Scientist: The target is a lysozyme from Pseudomonadota, possibly a single domain of it: MRHIDTIIIHGAHTPPGMDIGVAEMRPWHTDPPPEGRGWDDIGYNYVIRRSGKTEPGRDLDRDGDVDEEIGAHAYGHNAQSIGICLVGGRAEDADRPDFNYTAAQMLALTVLVEHLRRRFPTIRRVIGHRDVNPGKACPCFDVGAFFAGMPEAATFQGGGA

The starting minibinder is: METYEEKFEKYLKKNLEKLLEMVKGDSEEEREKDIKEMVEYLKENDKDYLIDYLYEKAKEIWY

Here is the predicted structure of the unmutated complex.
Amino acid sequence: MRHIDTIIIHGAHTPPGMDIGVAEMRPWHTDPPPEGRGWDDIGYNYVIRRSGKTEPGRDLDRDGDVDEEIGAHAYGHNAQSIGICLVGGRAEDADRPDFNYTAAQMLALTVLVEHLRRRFPTIRRVIGHRDVNPGKACPCFDVGAFFAGMPEAATFQGGGA
Amino acid sequence: METYEEKFEKYLKKNLEKLLEMVKGDSEEEREKDIKEMVEYLKENDKDYLIDYLYEKAKEIWY
């Protein structure tokens, strides 16, 4: 079992009219360059669709346990983090960051983060991609403020959310 | 004495209010779609007990 200390929240940088999930995003990462990235699998551990449906992502050993998969979502931070991607985060009519996730997505994110913090009591923080990559707006909201006040697991003493 | 599950349920209700303020749709149609999607999520994830609270808070915050 790998040591996980962080959950990192991402946006897909897709317009709100683009209702996609893992099946549509996986080729973006696995197709050969220049169309894709040439990776072995999708980089995220989870993807949350516009509807709020939470889909498992990267699963190289095909055991169904994506939480143990080391993702490809945050350079320098992948080994000890879980990456969750919210579909959305781009303006409909421009290549511009925009907070436009659905209420169902934000609800599903909350439930997933709570589940992961209970499974991995070593998780100390829940942050956005922009918190570890200063040039980015992703995921276009203050993740720490959103999760403030989430109850702590019995073995977890600090506020990661 | 309050269990962890009771604490999380209280948190989830507060978080629901927060997210309703963050994602309030500009049109009635957008708000109705958002409510429908949240209700479907709650049903599919064994959180049916929050549906009445969701309707109450959406009525209060969005209308």

Colleague: Every structure and every effect on binding here is a computer prediction, not a measurement.

Scientist: What happens with Lys7→His, Tyr11→Phe, Leu16→Phe and Glu37→Ile in the binder?

Colleague: Predicted affinity falls. Without a hydroxyl, Phe11 cannot hydrogen-bond to the backbone of target Phe147, and binder Tyr4 loses its bond to target Glu114. His7 and Ile37 add some packing, while Phe16 only grazes the target. No single substitution can be blamed, and the starting design remains the baseline.

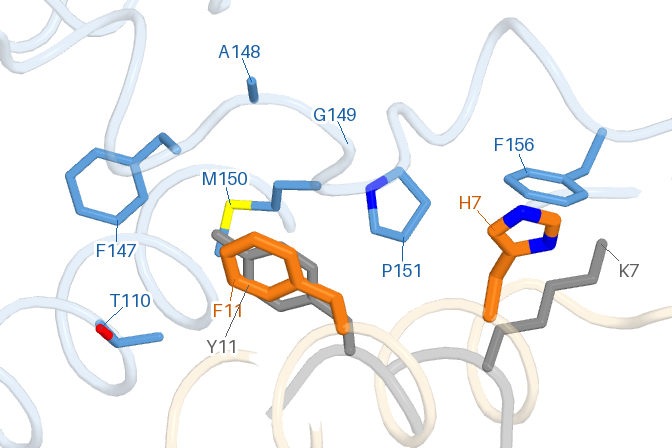
Tyr11→Phe and Lys7→His near target Phe147, Pro151 and Phe156, with old side chains gray, new ones orange and target residues blue. Here and below, any dashes link polar atoms that lie close in one sampled model; a bond that most other predictions lack is treated as absent in the text.

Scientist: And Phe8→Tyr with Asn15→Gln, both in the first helix?

Colleague: The modelled interface improves greatly, and this variant becomes the baseline. The local contacts hardly explain it: Tyr8 lies against target Glu114 as phenylalanine did, and Gln15 keeps a hydrogen bond to the backbone of target Phe146 but drops one to Thr110. Binder Asp34 and Trp62 now reach target Ala103, so the whole binder may sit better.

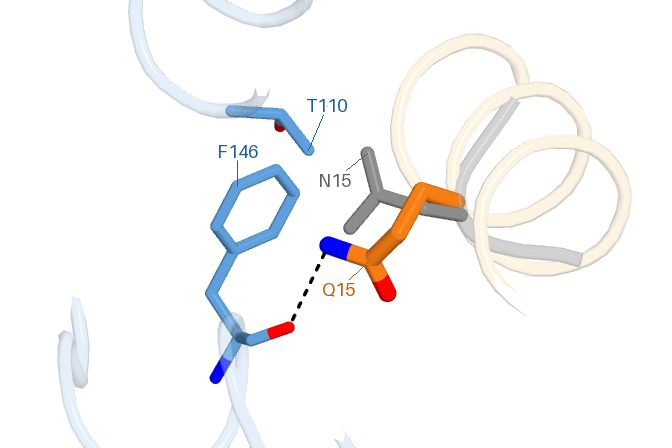
Asn15→Gln beside target Thr110 and Phe146.

Scientist: What about Val23→Ala and Leu42→Phe?

Colleague: The pair is predicted to be deleterious. Val23 rests on target Phe99, Thr102 and Ala103, contacts the shorter alanine cannot hold. Phe42 touches target Leu107 just as leucine does, so its bulk brings no evident compensation.

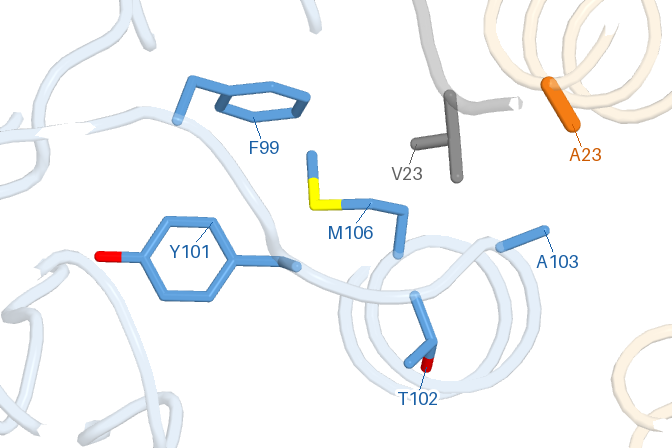
Val23→Ala near target Phe99, Thr102 and Ala103.

Scientist: How does the baseline respond to Leu16→Lys and Asp34→Tyr?

Colleague: Predicted affinity falls sharply, and the binder cannot be placed reliably. In the baseline, Leu16 meets target Leu107, and Asp34 hydrogen-bonds to the backbone of target Ala103 and Ala104. A charge at the hydrophobic contact or a ring at the polar one could each be responsible.

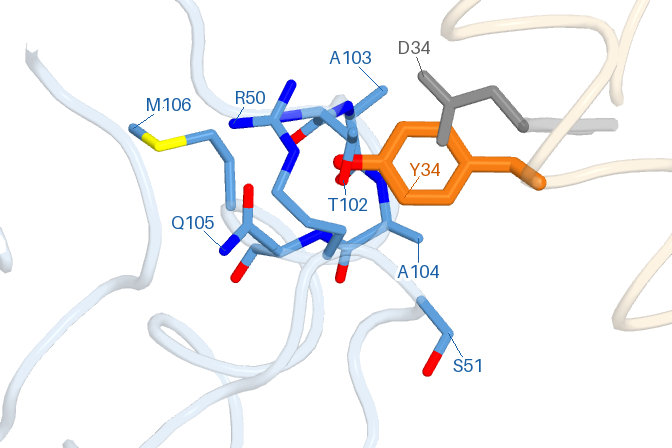
Asp34→Tyr, overlaid on the baseline pose, near target Thr102, Ala103 and Ala104.

Scientist: Suppose the variant has Lys7→Glu and Gln15→Glu.

Colleague: The modelled interaction gets weaker. Glu7 still touches target Pro151, but Glu15 loses the bond to the target's Phe146 backbone, plausibly because a carboxylate cannot donate a hydrogen bond as an amide can. Binder Tyr4 also loses its bond to target Glu114.

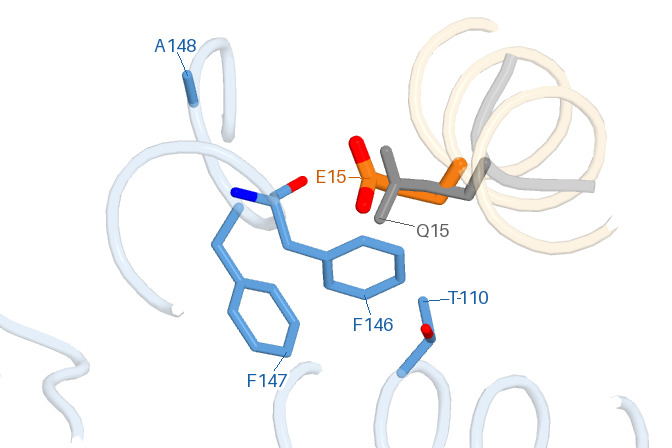
Gln15→Glu beside target Thr110 and Phe146.

Scientist: Take Glu5→Gln, Gln15→Tyr, Leu19→Gln and Glu37→Gln together.

Colleague: The modelled interface deteriorates. Tyr15 trades its bond to target Phe146 for one to Met150 and packs more widely, and Gln37 adds target Ala104. However, Gln5 gives up the salt bridge to target Arg118, and Gln19 brings a polar group into a hydrophobic patch, losing target Leu107. Those costs may outweigh the gains.

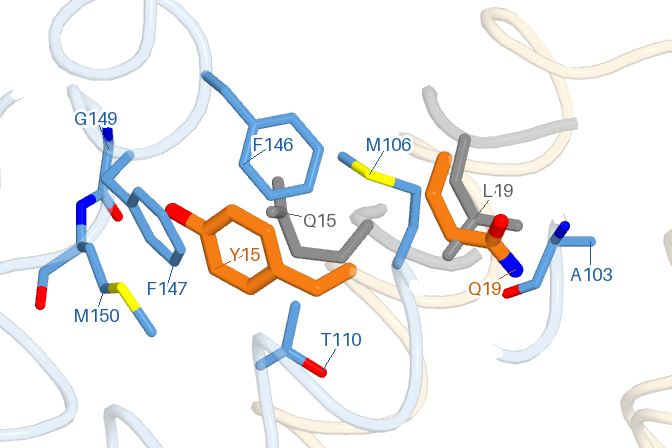
Gln15→Tyr and Leu19→Gln among target Met106, Phe146 and Met150.

Scientist: What do Tyr4→Arg and Glu5→Leu do near the binder's N-terminus?

Colleague: Predicted affinity falls. Tyr4 hydrogen-bonds to target Glu114 and lies against Arg118 and Pro151, whereas Arg4 touches only target Thr155. Leucine cannot replace the salt bridge from Glu5 to target Arg118, so two neighboring polar links vanish together.

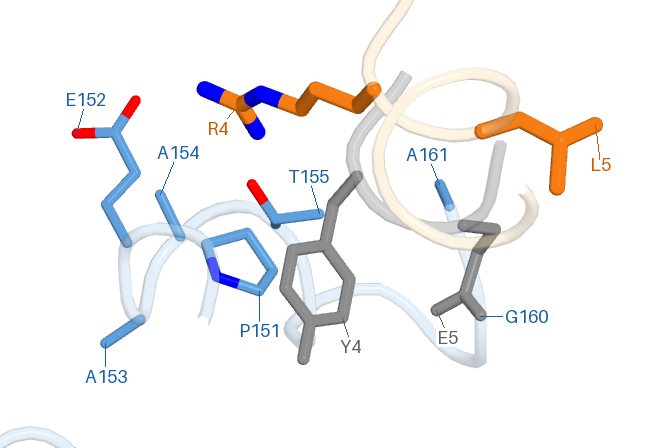
Tyr4→Arg and Glu5→Leu near target Pro151 and Thr155.

Scientist: And Tyr11→Phe combined with Asp34→Gln?

Colleague: That is predicted to be beneficial, and both enter the baseline. Phe11 gives up the bond to target Phe147 but packs against it and Thr110, while keeping Gly149, Met150 and Pro151. Gln34 retains the backbone bond to target Ala103, though not to Ala104. Phe11 also appeared in the first variant, so its hydroxyl seems dispensable in this setting, but its own effect is unresolved.

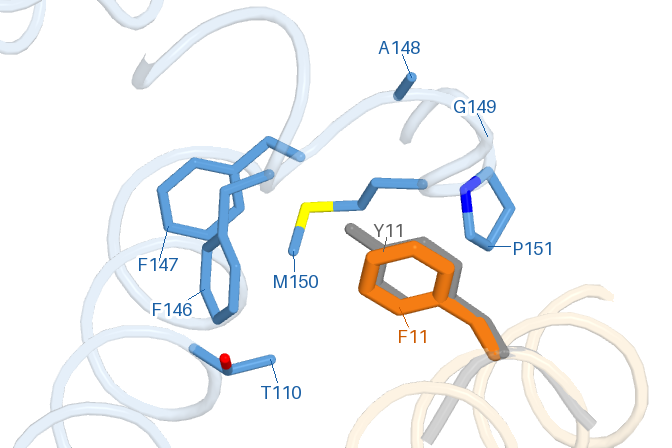
Tyr11→Phe among target Thr110, Phe147, Met150 and Pro151.

Scientist: What comes of Tyr8→Phe with Glu37→Leu?

Colleague: They are predicted to be neutral, so the baseline stands. Phe8 keeps target Glu114 and adds Thr110, Met150 and Pro151. Leu37 settles on target Ser51, which glutamate only brushes. Extra contacts need not mean higher predicted affinity.

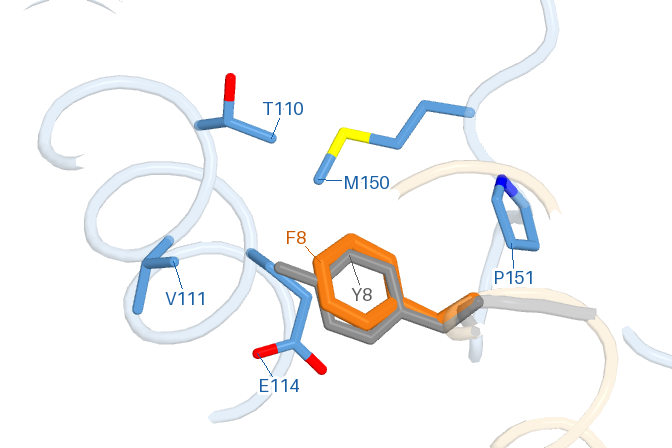
Tyr8→Phe near target Thr110, Glu114 and Pro151.

Scientist: How about Leu19→Asn and Lys47→Glu?

Colleague: The modelled interaction gets much weaker. Asn19 bonds to the backbone of target Ala103 but loses Leu107, and Glu47 leaves target Val111. As with Gln19, an amide seems a poor replacement for leucine on this greasy surface, although neither was tried alone.

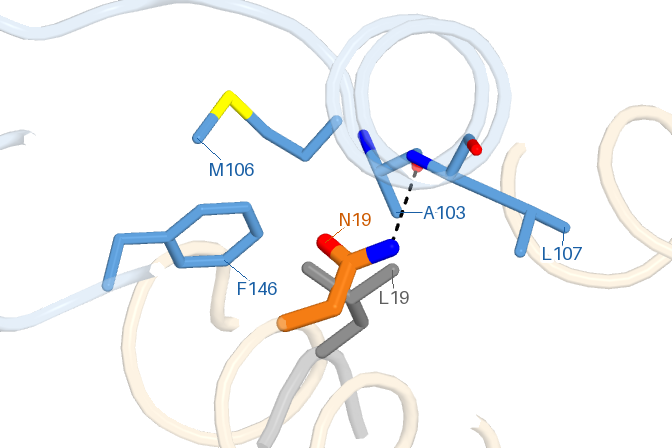
Leu19→Asn beside target Ala103, Met106 and Leu107.

Scientist: Consider Tyr4→Ser, Gln34→Arg, Glu37→Thr and Tyr41→Lys.

Colleague: Predicted affinity falls steeply. Ser4 loses target Glu114, Arg118 and Pro151, Arg34 makes no lasting contact, and Thr37 only skims the surface. Lys41 gains a backbone bond to target Gly52 but loses Val111, and it places a charge near target Leu107. The damage could come from several sites.

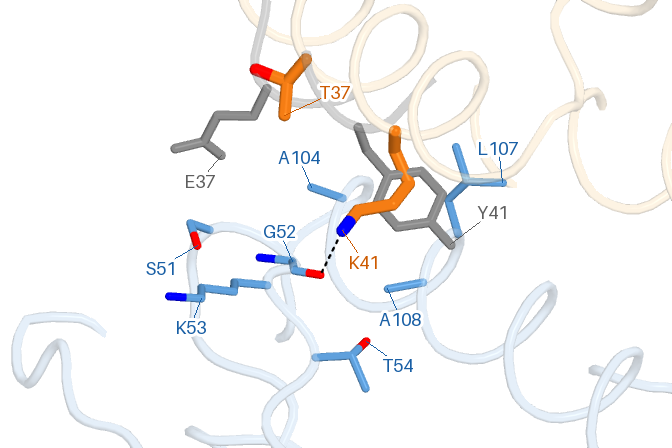
Tyr41→Lys and Glu37→Thr near target Ser51, Gly52 and Leu107.

Scientist: What is the effect of Lys7→Pro, Tyr8→His, Lys18→Gln and Met38→Leu?

Colleague: The modelled interface deteriorates badly. His8 bonds to target Glu114, Gln18 shifts its backbone bond from target Phe146 to Ala145, and Leu38 adds target Ala104. But Pro7 nearly loses target Pro151, and binder Tyr4 loses its main partners. Proline lacks the backbone hydrogen a helix needs, so it may distort this end of the binder.

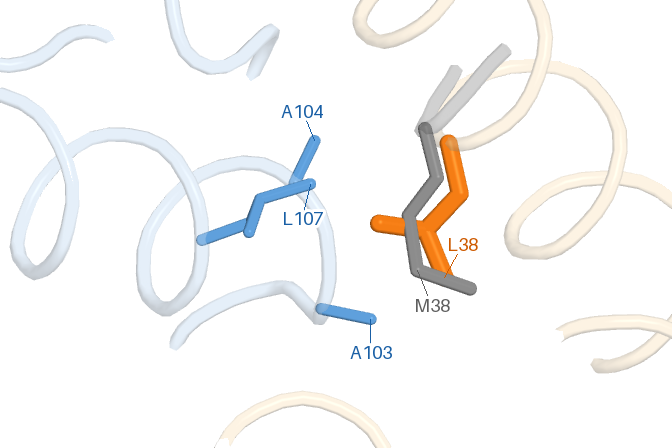
Met38→Leu beside target Ala103, Ala104 and Leu107.

Scientist: And Met1→Gly, Lys7→Arg, Glu37→Leu and Tyr41→Ile?

Colleague: Predicted affinity rises, and the baseline takes all four. In the second helix, Leu37 covers target Ser51 and Ala104. Ile41 keeps target Leu107 and Ala108, adds Gly52 and Ala104, and leaves Val111 to binder Asn45. Gln34 gains a backbone bond to target Ala104. Arg7 touches target Pro151 as lysine did, and position 1 stays clear. Compact hydrophobic side chains may suit this alanine-rich surface, though Leu37 brought no gain alongside Phe8.

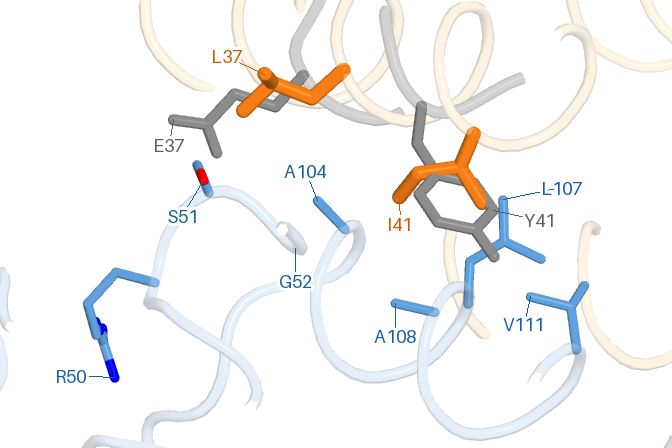
Tyr41→Ile and Glu37→Leu among target Ser51, Gly52, Ala104 and Leu107.

Scientist: What if those positions change again, with Leu37→Tyr and Ile41→Met?

Colleague: The variant is predicted to be deleterious. Tyr37 finds no partners beyond leucine's, and Met41 keeps target Leu107 and Ala108 but loses Gly52 and Ala104. Shape, as well as hydrophobicity, probably matters here.

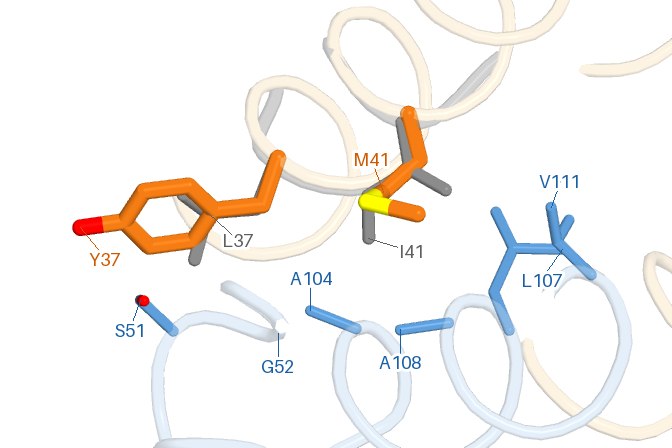
Ile41→Met and Leu37→Tyr near target Ser51, Gly52 and Ala104.

Scientist: How do Tyr4→Leu and Glu44→Ser fare?

Colleague: Predicted affinity is essentially unchanged, so neither is kept. Leu4 exchanges target Glu114, Arg118 and Pro151 for Phe156, while binder Lys47 forms a salt bridge with target Glu114. Position 44 has no stable contact either way. Tyr4's hydrogen bond therefore looks replaceable.

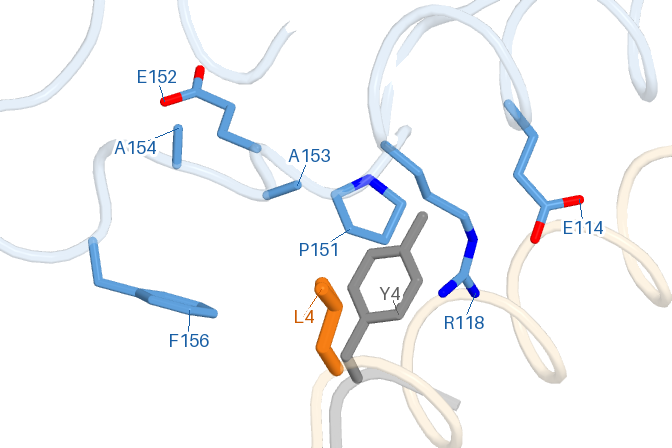
Tyr4→Leu near target Glu114, Pro151 and Phe156.

Scientist: And Tyr8→His with Gln34→Phe?

Colleague: The modelled interaction gets far weaker. His8 bonds to target Glu114 while binder Tyr4 stops doing so. Phe34 still touches target Thr102 but loses the backbone bonds to Ala103 and Ala104. That echoes the Tyr34 and Arg34 variants, though His8 has also appeared only in much poorer designs.

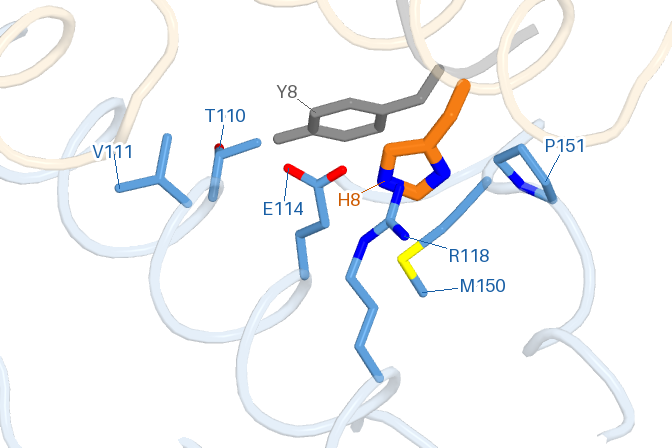
Tyr8→His beside target Glu114 and Pro151.

Scientist: Which design is best overall?

Colleague: The baseline carrying Gly1, Arg7, Tyr8, Phe11, Gln15, Gln34, Leu37 and Ile41. Its interface is confidently modelled, and its predicted affinity is far above that of the start: GETYEERYEKFLKKQLEKLLEMVKGDSEEEREKQIKLMVEILKENDKDYLIDYLYEKAKEIWY

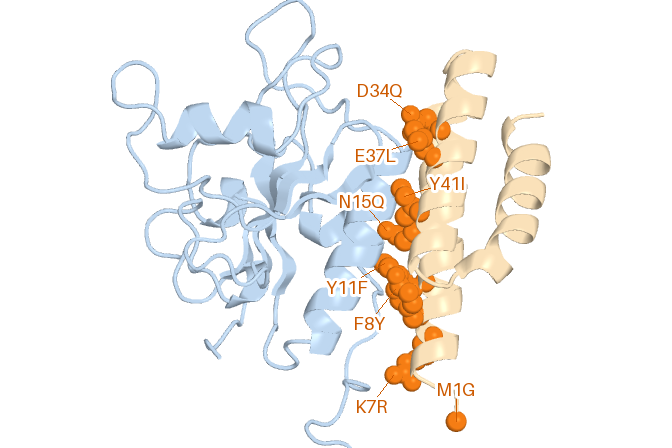
The final complex, with the target pale blue, the binder pale orange and side chains that differ from the start as orange spheres.

Scientist: What does this target want from a binder?

Colleague: The predictions favor a hydrophobic center, with binder Leu16, Leu19, Met38, Ile41 and Leu42 around target Leu107, and Leu37 on target Ser51 and Ala104. They favor tyrosine or phenylalanine at binder positions 8 and 11, toward target Glu114 and Pro151. Polar side chains reach the target's backbone: binder Gln15 bonds to Phe146, and glutamine or aspartate at 34 bonds to Ala103 and Ala104. Binder Glu5 pairs with target Arg118, while position 4 accepts tyrosine or leucine.

They disfavor amides at binder position 19, lysine at 16 or 41, rings or arginine at 34, glutamate or tyrosine at 15, histidine at 8 and proline at 7. Because substitutions always came in groups, each preference remains an inference.